Antibody recognition of a Streptomyces STAS domain-containing protein

The target was a STAS domain-containing protein from Streptomyces.

Target sequence: MRWESETFVQVRRHSRVFEVVVRGEIDYDESDLLGAAWDEADEYDMPATVVDLTGLTFGDSQLLRSLLDARRRHQANGRVFVLLGPLQESVTRLLTISGTLEHFTLTNSRAEAVRTTGGW

Starting antibody Fv, numbered sequentially along its heavy (H:) and light (L:) chains: VH: QVQLVQSGAEVKKPGASVKVSCKASGYTLTSFFINWVRQAPRQGLEWMGMIYNISGYTRYAQKFKDRVTMTRDTSTSTVYMELSSLRSEDTAVYYCARSPLLISFDDFDFYWGQGTLVTVSS VL: DIVMTQTPLSLSVTPGQPASISCRSSESLLAPGDINLLYWYLHKPGQPPQLLIYLASRRASGVPDRFSGSGSGTDFTLKISRVEAEDVGVYYCMQNLRYPITFGGGTKVEIK

This is the structural model for those sequences.
């Protein structure tokens, strides 16, 4: 119950980018919300997805698996998949310790994300 | 383009269960959230919960959590809402409604079913 | 749960006159990107609810321009510039910021 009231996953369609905004905590109970966002990204089939993780305060192996799944889906059909930071320390540690940080395209400002995706 | 068609009206006795269906149709919709909202006579609209058709993920309002079950059949694009241990206070029109998966700035497609009257009487 | 409070409970309006309905939320409905997750519905007898306004101020497709929404944070207003006979029904505000989704208590609009 607390997780549901504090977790926020929002999507926005731009001209070229499918934006996913995540706030709060993502664990087993909330990972289906991210899955729904990836399904929606696939359905609209936009050239790029940007995942804003700046407000994400906690994630575990479920978050990691979900992000890797999203990346795999995008790679399969040539869509660009970009994480937008700066990441909070706990999230950076998760990605670093798991050895997966380098598998993601991470940007640390909206301007950098705009350049990386070729516009929004 | 999307249409939601609900099962017909039902009359039930207290203590029984009711299962209302909601069938979605439309060419481009493979994934959707279906919300269930009811309105009792002389009452406002009340959200009961929702289901994501692809994964079966559900959220229920606390008031109904112990009595409501939402399920889906992906092969027929149909979702179901079952309410058990019916009371006279459960007499209402029950609506299914497709909402955007999450919030969108570009388009806002809320599609409602026609409603299903459930009457609980002794 | 976010509590949605509507006023007035009812309005009796002469045709062609304006109407104004207030909705107040117990918490801010402002989400990232400066958007308010506040929606207005009209519920007419015998029909499902009809979306009028989304994101506090945007008219849904097919909704006449006599309907307008405004407000931010916790205070929102729906205005009908000239009430017509077809506008009779119960108006609800709704928030979609957090589960459970909650509605205001409704405002019944009638023609005098």
């Amino acid at each position: 119950m607390r997780w549901e009231s504090e977790t926020f996953v929002q999507v926005r369609r731009h001209s070229r980018v499918f934006e996913v905004v995540v706030r709060g905590e993502i664990d087993y109970d909330e990972s289906d919300l991210l899955g729904a966002a990836w399904d929606e990204a696939d359905e609209y089939d936009m050239p790029a997805t940007v995942v804003d993780l700046t407000g994400l305060t906690f994630g575990d192996s479920q978050l990691l698996r979900s992000l890797l799944d999203a990346r795999r889906r995008h790679q399969a059909n040539g869509r660009v998949f970009v994480l937008l930071g700066p990441l909070q320390e706990s999230v950076t540690r998760l990605l670093t310790i798991s050895g997966t940080l380098e598998h993601f395209t991470l940007t640390n400002s909206r301007a950098e994300a705009v350049r990386t995706t070729g516009g929004w | 383009q999307v249409q939601l068609v609900q099962s017909g009206a039902e009359v039930k006795k207290p203590g029984a269960s009711v299962k209302v269906s909601c069938k979605a149709s439309g060419y481009t919709l493979t994934s959707f959230f279906i919300n269930w909202v009811r309105q009792a006579p002389r009452q406002g609209l009340e959200w009961m919960g929702m289901i994501y058709n692809i994964s079966g993920y559900t959220r229920y309002a606390q008031k109904f959590k112990d009595r409501v079950t939402m399920t889906r059949d992906t092969s027929t694009s149909t979702v179901y809402m079952e309410l058990s241990s019916l009371r006279s206070e459960d007499t209402a029109v029950y609506y299914c409604a497709r909402s955007p998966l999450l919030i969108s700035f570009d388009d806002f497609d809320f599609y409602w079913g026609q409603g299903t009257l459930v009457t609980v009487s002794s | 749960d976010i509590v949605m409070t509507q006023t007035p409970l009812s309005l009796s309006v002469t045709p062609g006159q304006p109407a104004s309905i207030s909705c107040r939320s117990s918490e801010s409905l402002l989400a990232p990107g400066d958007i308010n997750l506040l929606y207005w519905y009209l519920h007419k007898p015998g029909q499902p609810p009809q979306l009028l306004i989304y994101l506090a101020s945007r008219r849904a497709s097919g909704v006449p321009d006599r309907f307008s929404g405004s407000g931010s944070g916790t205070d929102f207003t729906l205005k009908i510039s000239r009430v017509e006979a077809e506008d009779v029904g119960v108006y609800y505000c709704m928030q979609n910021l957090r589960y459970p989704i909650t509605f205001g208590g409704g405002t019944k609009v009638e023609i005098k």

All structures and outcomes here were computed rather than measured, so every statement about binding is a prediction.

The first step changed L:Pro32 to Arg. The proline lay against target Phe8, Val21 and Arg23, its backbone hydrogen bonded to Arg12. The modelled interface held level, and the starting design remained the template, the best design so far. Arginine kept target Val21 and reached Asp52 and Thr54, perhaps trading packing evenly for polar bonds.

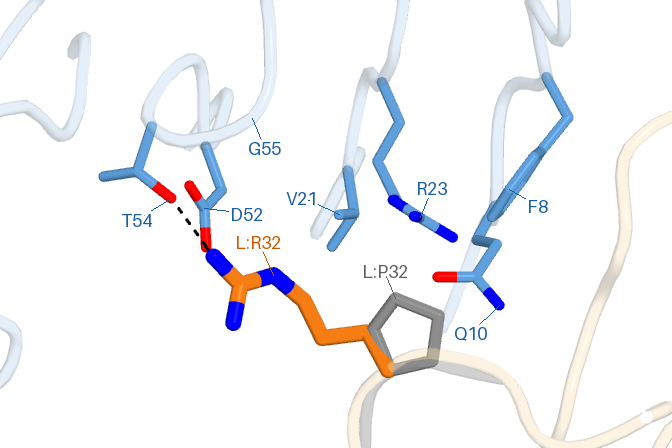
L:Pro32 to Arg, with the old side chain gray, the new one orange, and target residues including Phe8, Val21 and Asp52 blue. Throughout, dashed lines are the polar contacts of just the one model drawn; the discussion ignores those that don't recur across predictions.

Next came H:Ile54 to Gln, at a position that only grazed target Asp39. The modelled interface was essentially unchanged, and the template stood. Glutamine made the same marginal contact.

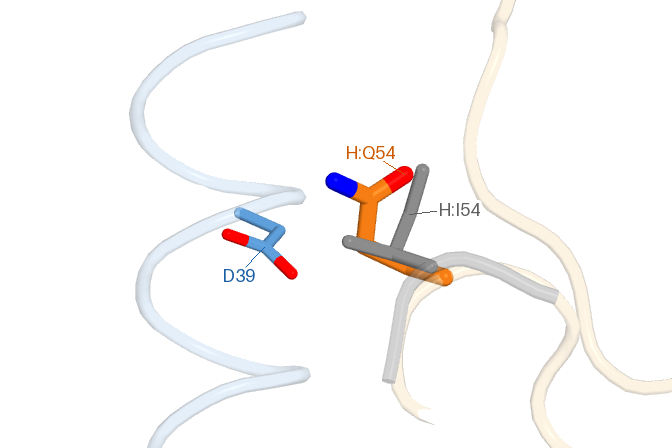
H:Ile54 to Gln beside target Asp39.

Step three paired H:Thr28 to His with H:Leu101 to Asn. The threonine had no lasting contact, while the leucine rested on Ala36 in a target helix. The modelled interface deteriorated sharply, and both mutations were dropped. The variant could not be placed reliably, so contacts could not explain the loss or assign it to either mutation.

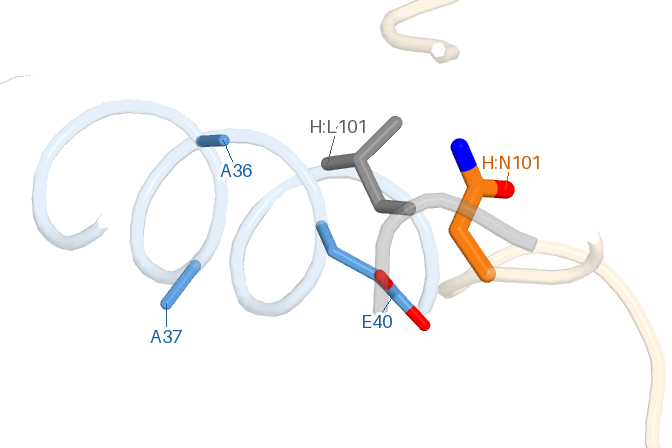
H:Leu101 to Asn, overlaid on the template's pose near target Ala36, Ala37 and Glu40.

Step four combined H:Arg59 to Met, replacing the salt-bridge partner of target Glu30, with H:Leu101 to His, again beside Ala36. The modelled interface stayed about level, and neither was kept. Methionine found no stable partner, but histidine hydrogen bonded to target Glu40, so a loss and a gain may have cancelled.

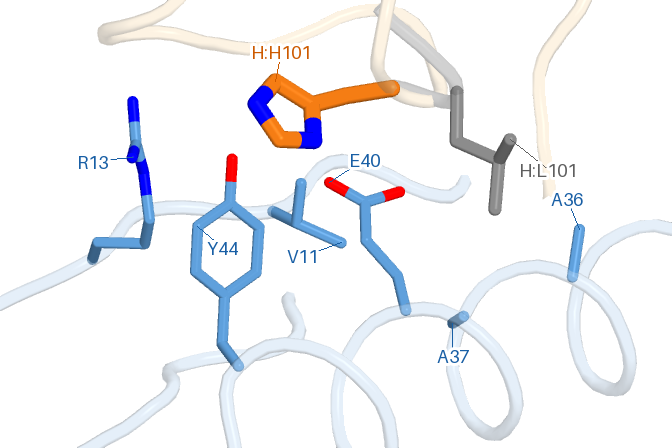
H:Leu101 to His near target Ala36, Ala37 and Glu40.

H:Leu29 to Phe, H:Thr30 to Ile and H:Leu102 to Phe followed together. The first two residues skimmed target Glu43, and the third packed against Val9, Val11 and Ala37. With little change in the modelled interface, the template was retained. In a shifted pose, H:Phe29 met target Glu43 and Tyr44 and H:Phe102 added Ala36, while L:Leu97 left Phe8. The extra bulk apparently just redistributed the packing.

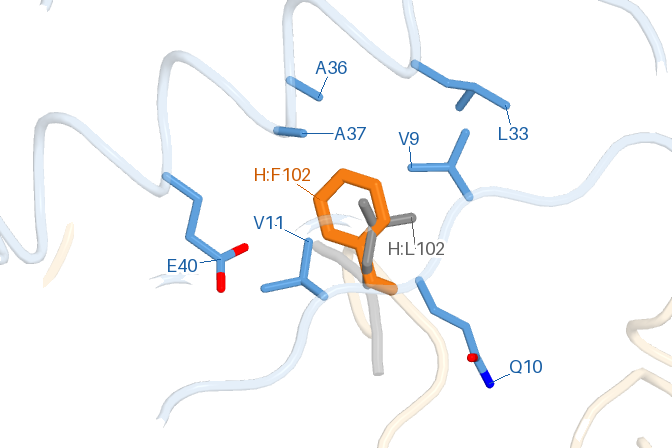
H:Leu102 to Phe among target Val9, Val11, Ala36 and Ala37.

Step six changed H:Tyr57 to Phe, removing the hydroxyl from a ring lying on target Asp32 and Leu33. The modelled interface improved, and this variant became the template. The ring kept its partners, but the pose moved, bringing H:Leu29 to target Tyr44, H:Arg59 to the Asp29 backbone and L:Arg98 to Glu4. A less polar ring probably settled more easily against the helix.

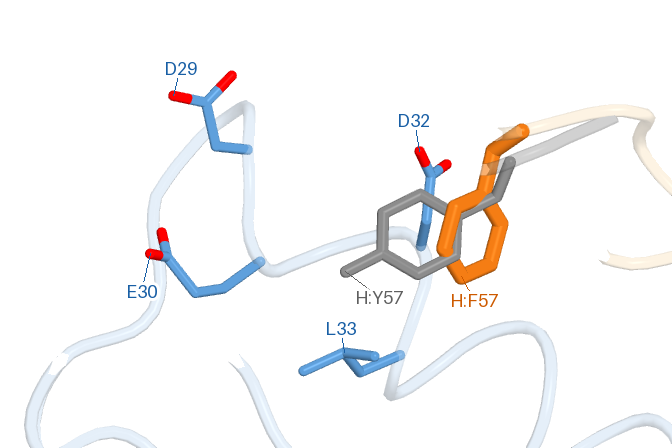
H:Tyr57 to Phe against target Asp32 and Leu33.

Step seven joined H:Ile54 to Lys with L:Gly33 to Trp. The isoleucine brushed target Asp39, and the glycine had no consistent partner. The modelled interface improved, and both mutations were carried forward. Lysine formed a salt bridge with target Asp39, while tryptophan covered Arg12 and Glu19 and hydrogen bonded to the latter. Charge pairing, the broad indole surface or both could have been responsible.

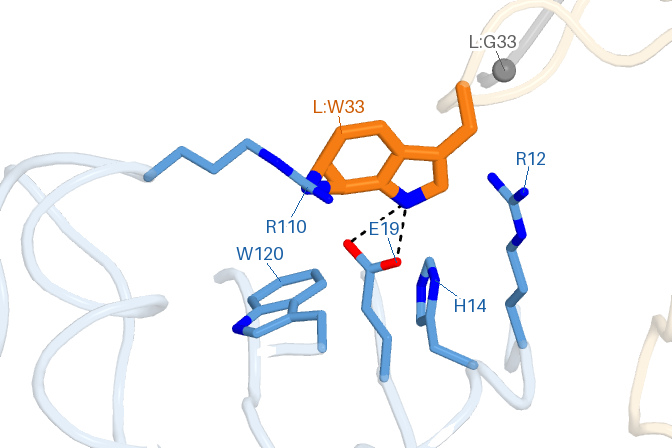
L:Gly33 to Trp near target Arg12 and Glu19.

The next step took L:Trp33 to Gly, L:Asn96 to Gln and L:Leu97 to Met. Tryptophan held target Arg12 and Glu19, asparagine had no regular contact, and leucine just reached Phe8. The modelled interface was about as before, so the template stayed. Glycine gave up most of the indole's contact, but methionine packed against target Phe8 and the L:Pro32 backbone bonded to Arg12, possibly compensating.

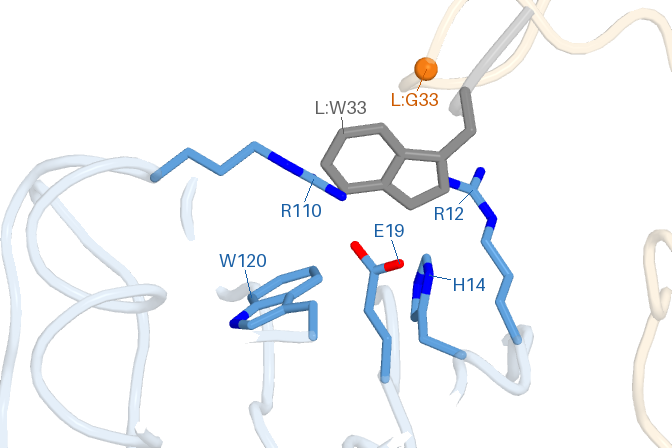
L:Trp33 to Gly near target Arg12 and Glu19.

Step nine comprised H:Ser31 to Thr, H:Phe105 to Asp and L:Tyr99 to Phe. Serine hydrogen bonded to target Glu43, phenylalanine lay on Arg12, and tyrosine lacked a steady partner. The modelled interface showed no clear change, and none was adopted. Threonine added packing and aspartate paired with target Arg12, but H:Lys54 lost its salt bridge to Asp39, which may have offset them.

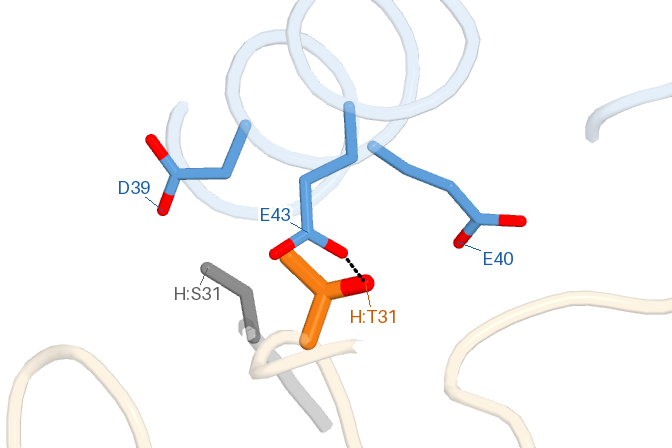
H:Ser31 to Thr beside target Asp39, Glu40 and Glu43.

H:Ser31 to Thr was then tried alone, at the same contact with target Glu43. This time the modelled interface improved, and the mutation entered the template. Threonine preserved the hydrogen bonds and packed against target Asp39, Glu40 and Glu43, while the light chain gained bonds to Gln10 and Glu6. Its methyl group likely supplied a closer fit, a benefit that the companion mutations had apparently masked.

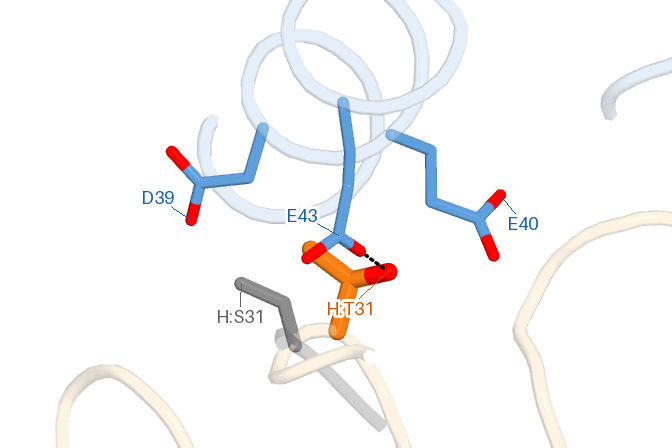
H:Ser31 to Thr with target Asp39, Glu40 and Glu43.

Step eleven brought H:Phe33 to Tyr, H:Lys54 to Ile and H:Pro100 to Thr. Phenylalanine lightly touched target Leu33 and Ala36, lysine paired with Asp39, and proline grazed Glu40. The modelled interface improved, giving a new template with all three. Tyrosine packed against target Ala36, and H:Leu101 gained a backbone-to-backbone hydrogen bond with Val11, in a strand. Better seating there may have outweighed the lost salt bridge and other helix contacts, although no single mutation could be credited.

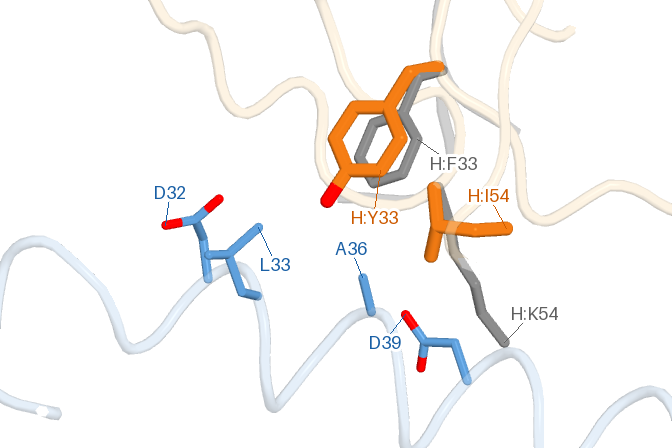
H:Phe33 to Tyr and H:Lys54 to Ile along target Leu33, Ala36 and Asp39.

H:Tyr52 to Arg replaced a ring that lay over target Ala36 and Asp39 and hydrogen bonded to the latter. The modelled interface deteriorated, and tyrosine was kept. Arginine still touched target Ala36 and formed salt bridges with Asp32 and Asp39, but H:Thr31 lost its hold on Glu43. Matching the helix's negative charge seemingly did not repay that disturbance.

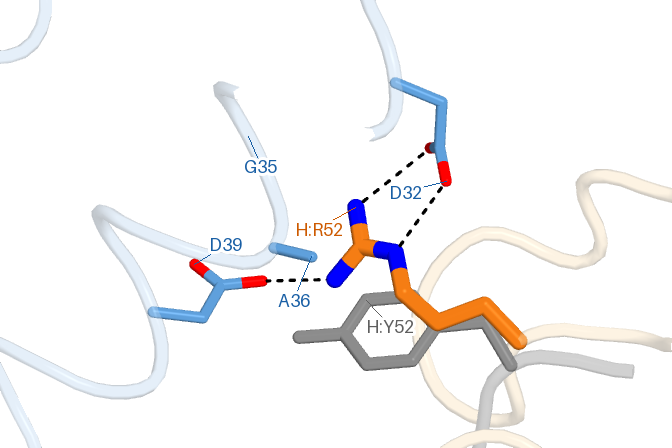
H:Tyr52 to Arg facing target Asp32, Ala36 and Asp39.

Step thirteen coupled H:Ile103 to Gln with L:Arg98 to Tyr. Isoleucine packed against target Gln10 and paired its backbone with Val11, while arginine rested on Glu6. A steep deterioration of the modelled interface left the template in place. Glutamine kept the old contacts and hydrogen bonded to target Gln10, and tyrosine spread across Glu6, Thr7 and Phe8. The cost perhaps lay elsewhere, as H:Tyr33 lost target Ala36, H:Arg59 its salt bridge to Asp32, and L:Trp33 its packing with Phe8. Either mutation could have caused this.

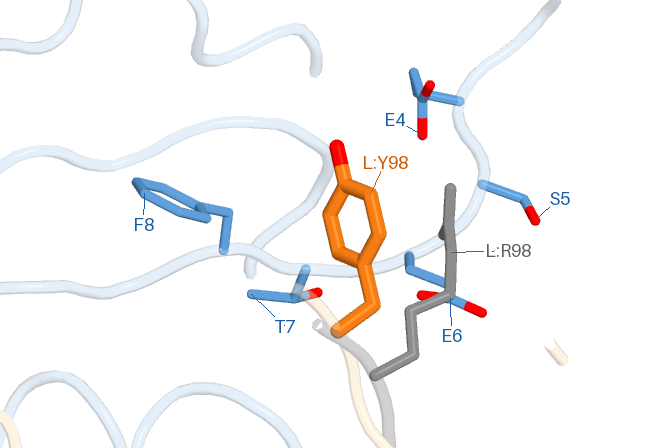
L:Arg98 to Tyr alongside target Glu6, Thr7 and Phe8.

L:Trp33 to Phe shrank a side chain that by then touched target Phe8, Gln10, Val11, Arg12, Glu19 and Val21. The modelled interface deteriorated greatly, and tryptophan stayed. Phenylalanine retained only target Arg12 and Val21 and could not hydrogen bond to Glu19. The pose shifted, breaking the H:Leu101 backbone bond to target Val11. Since glycine had been tolerated earlier alongside other mutations, dependence on the indole probably reflected this template's pose and surroundings.

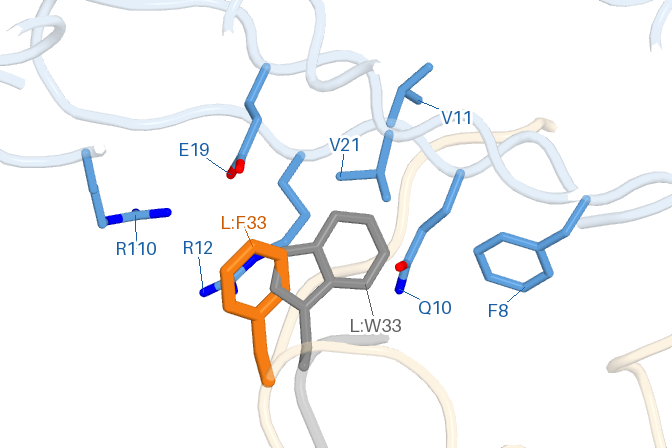
L:Trp33 to Phe among target Phe8, Arg12, Glu19 and Val21.

The best design overall was the template from step eleven, whose modelled interface was confidently placed and much improved over the start. It carried H:Ser31 to Thr, H:Phe33 to Tyr, H:Tyr57 to Phe, H:Pro100 to Thr and L:Gly33 to Trp.

Its sequence: VH: QVQLVQSGAEVKKPGASVKVSCKASGYTLTTFYINWVRQAPRQGLEWMGMIYNISGFTRYAQKFKDRVTMTRDTSTSTVYMELSSLRSEDTAVYYCARSTLLISFDDFDFYWGQGTLVTVSS VL: DIVMTQTPLSLSVTPGQPASISCRSSESLLAPWDINLLYWYLHKPGQPPQLLIYLASRRASGVPDRFSGSGSGTDFTLKISRVEAEDVGVYYCMQNLRYPITFGGGTKVEIK

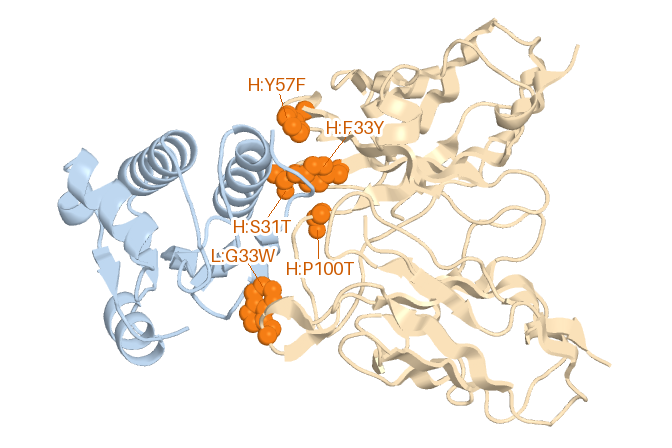
The final complex, with the target pale blue, the antibody pale orange and side chains differing from the start as orange spheres.

The predictions favored a binder that gripped both the target's acidic helix and its neighboring strands. Along the helix, from target Asp32 to Tyr44, they preferred close packing with selected hydrogen bonds: a nonpolar ring at H:Phe57, a hydroxyl-bearing ring at H:Tyr52, and a small branched alcohol at H:Thr31. On the strands, the best model paired the backbones of H:Leu101 and H:Ile103 with target Val11, set L:Pro32 and L:Leu97 against target Phe8, and used L:Trp33 to cover the surface and bond to target Glu19.

The predictions disfavored H:Tyr52 to Arg and L:Trp33 to Phe, as well as the paired mutations that included H:Leu101 to Asn or H:Ile103 to Gln. Added bulk and new salt bridges were no dependable gain, particularly when they came at the expense of contacts elsewhere.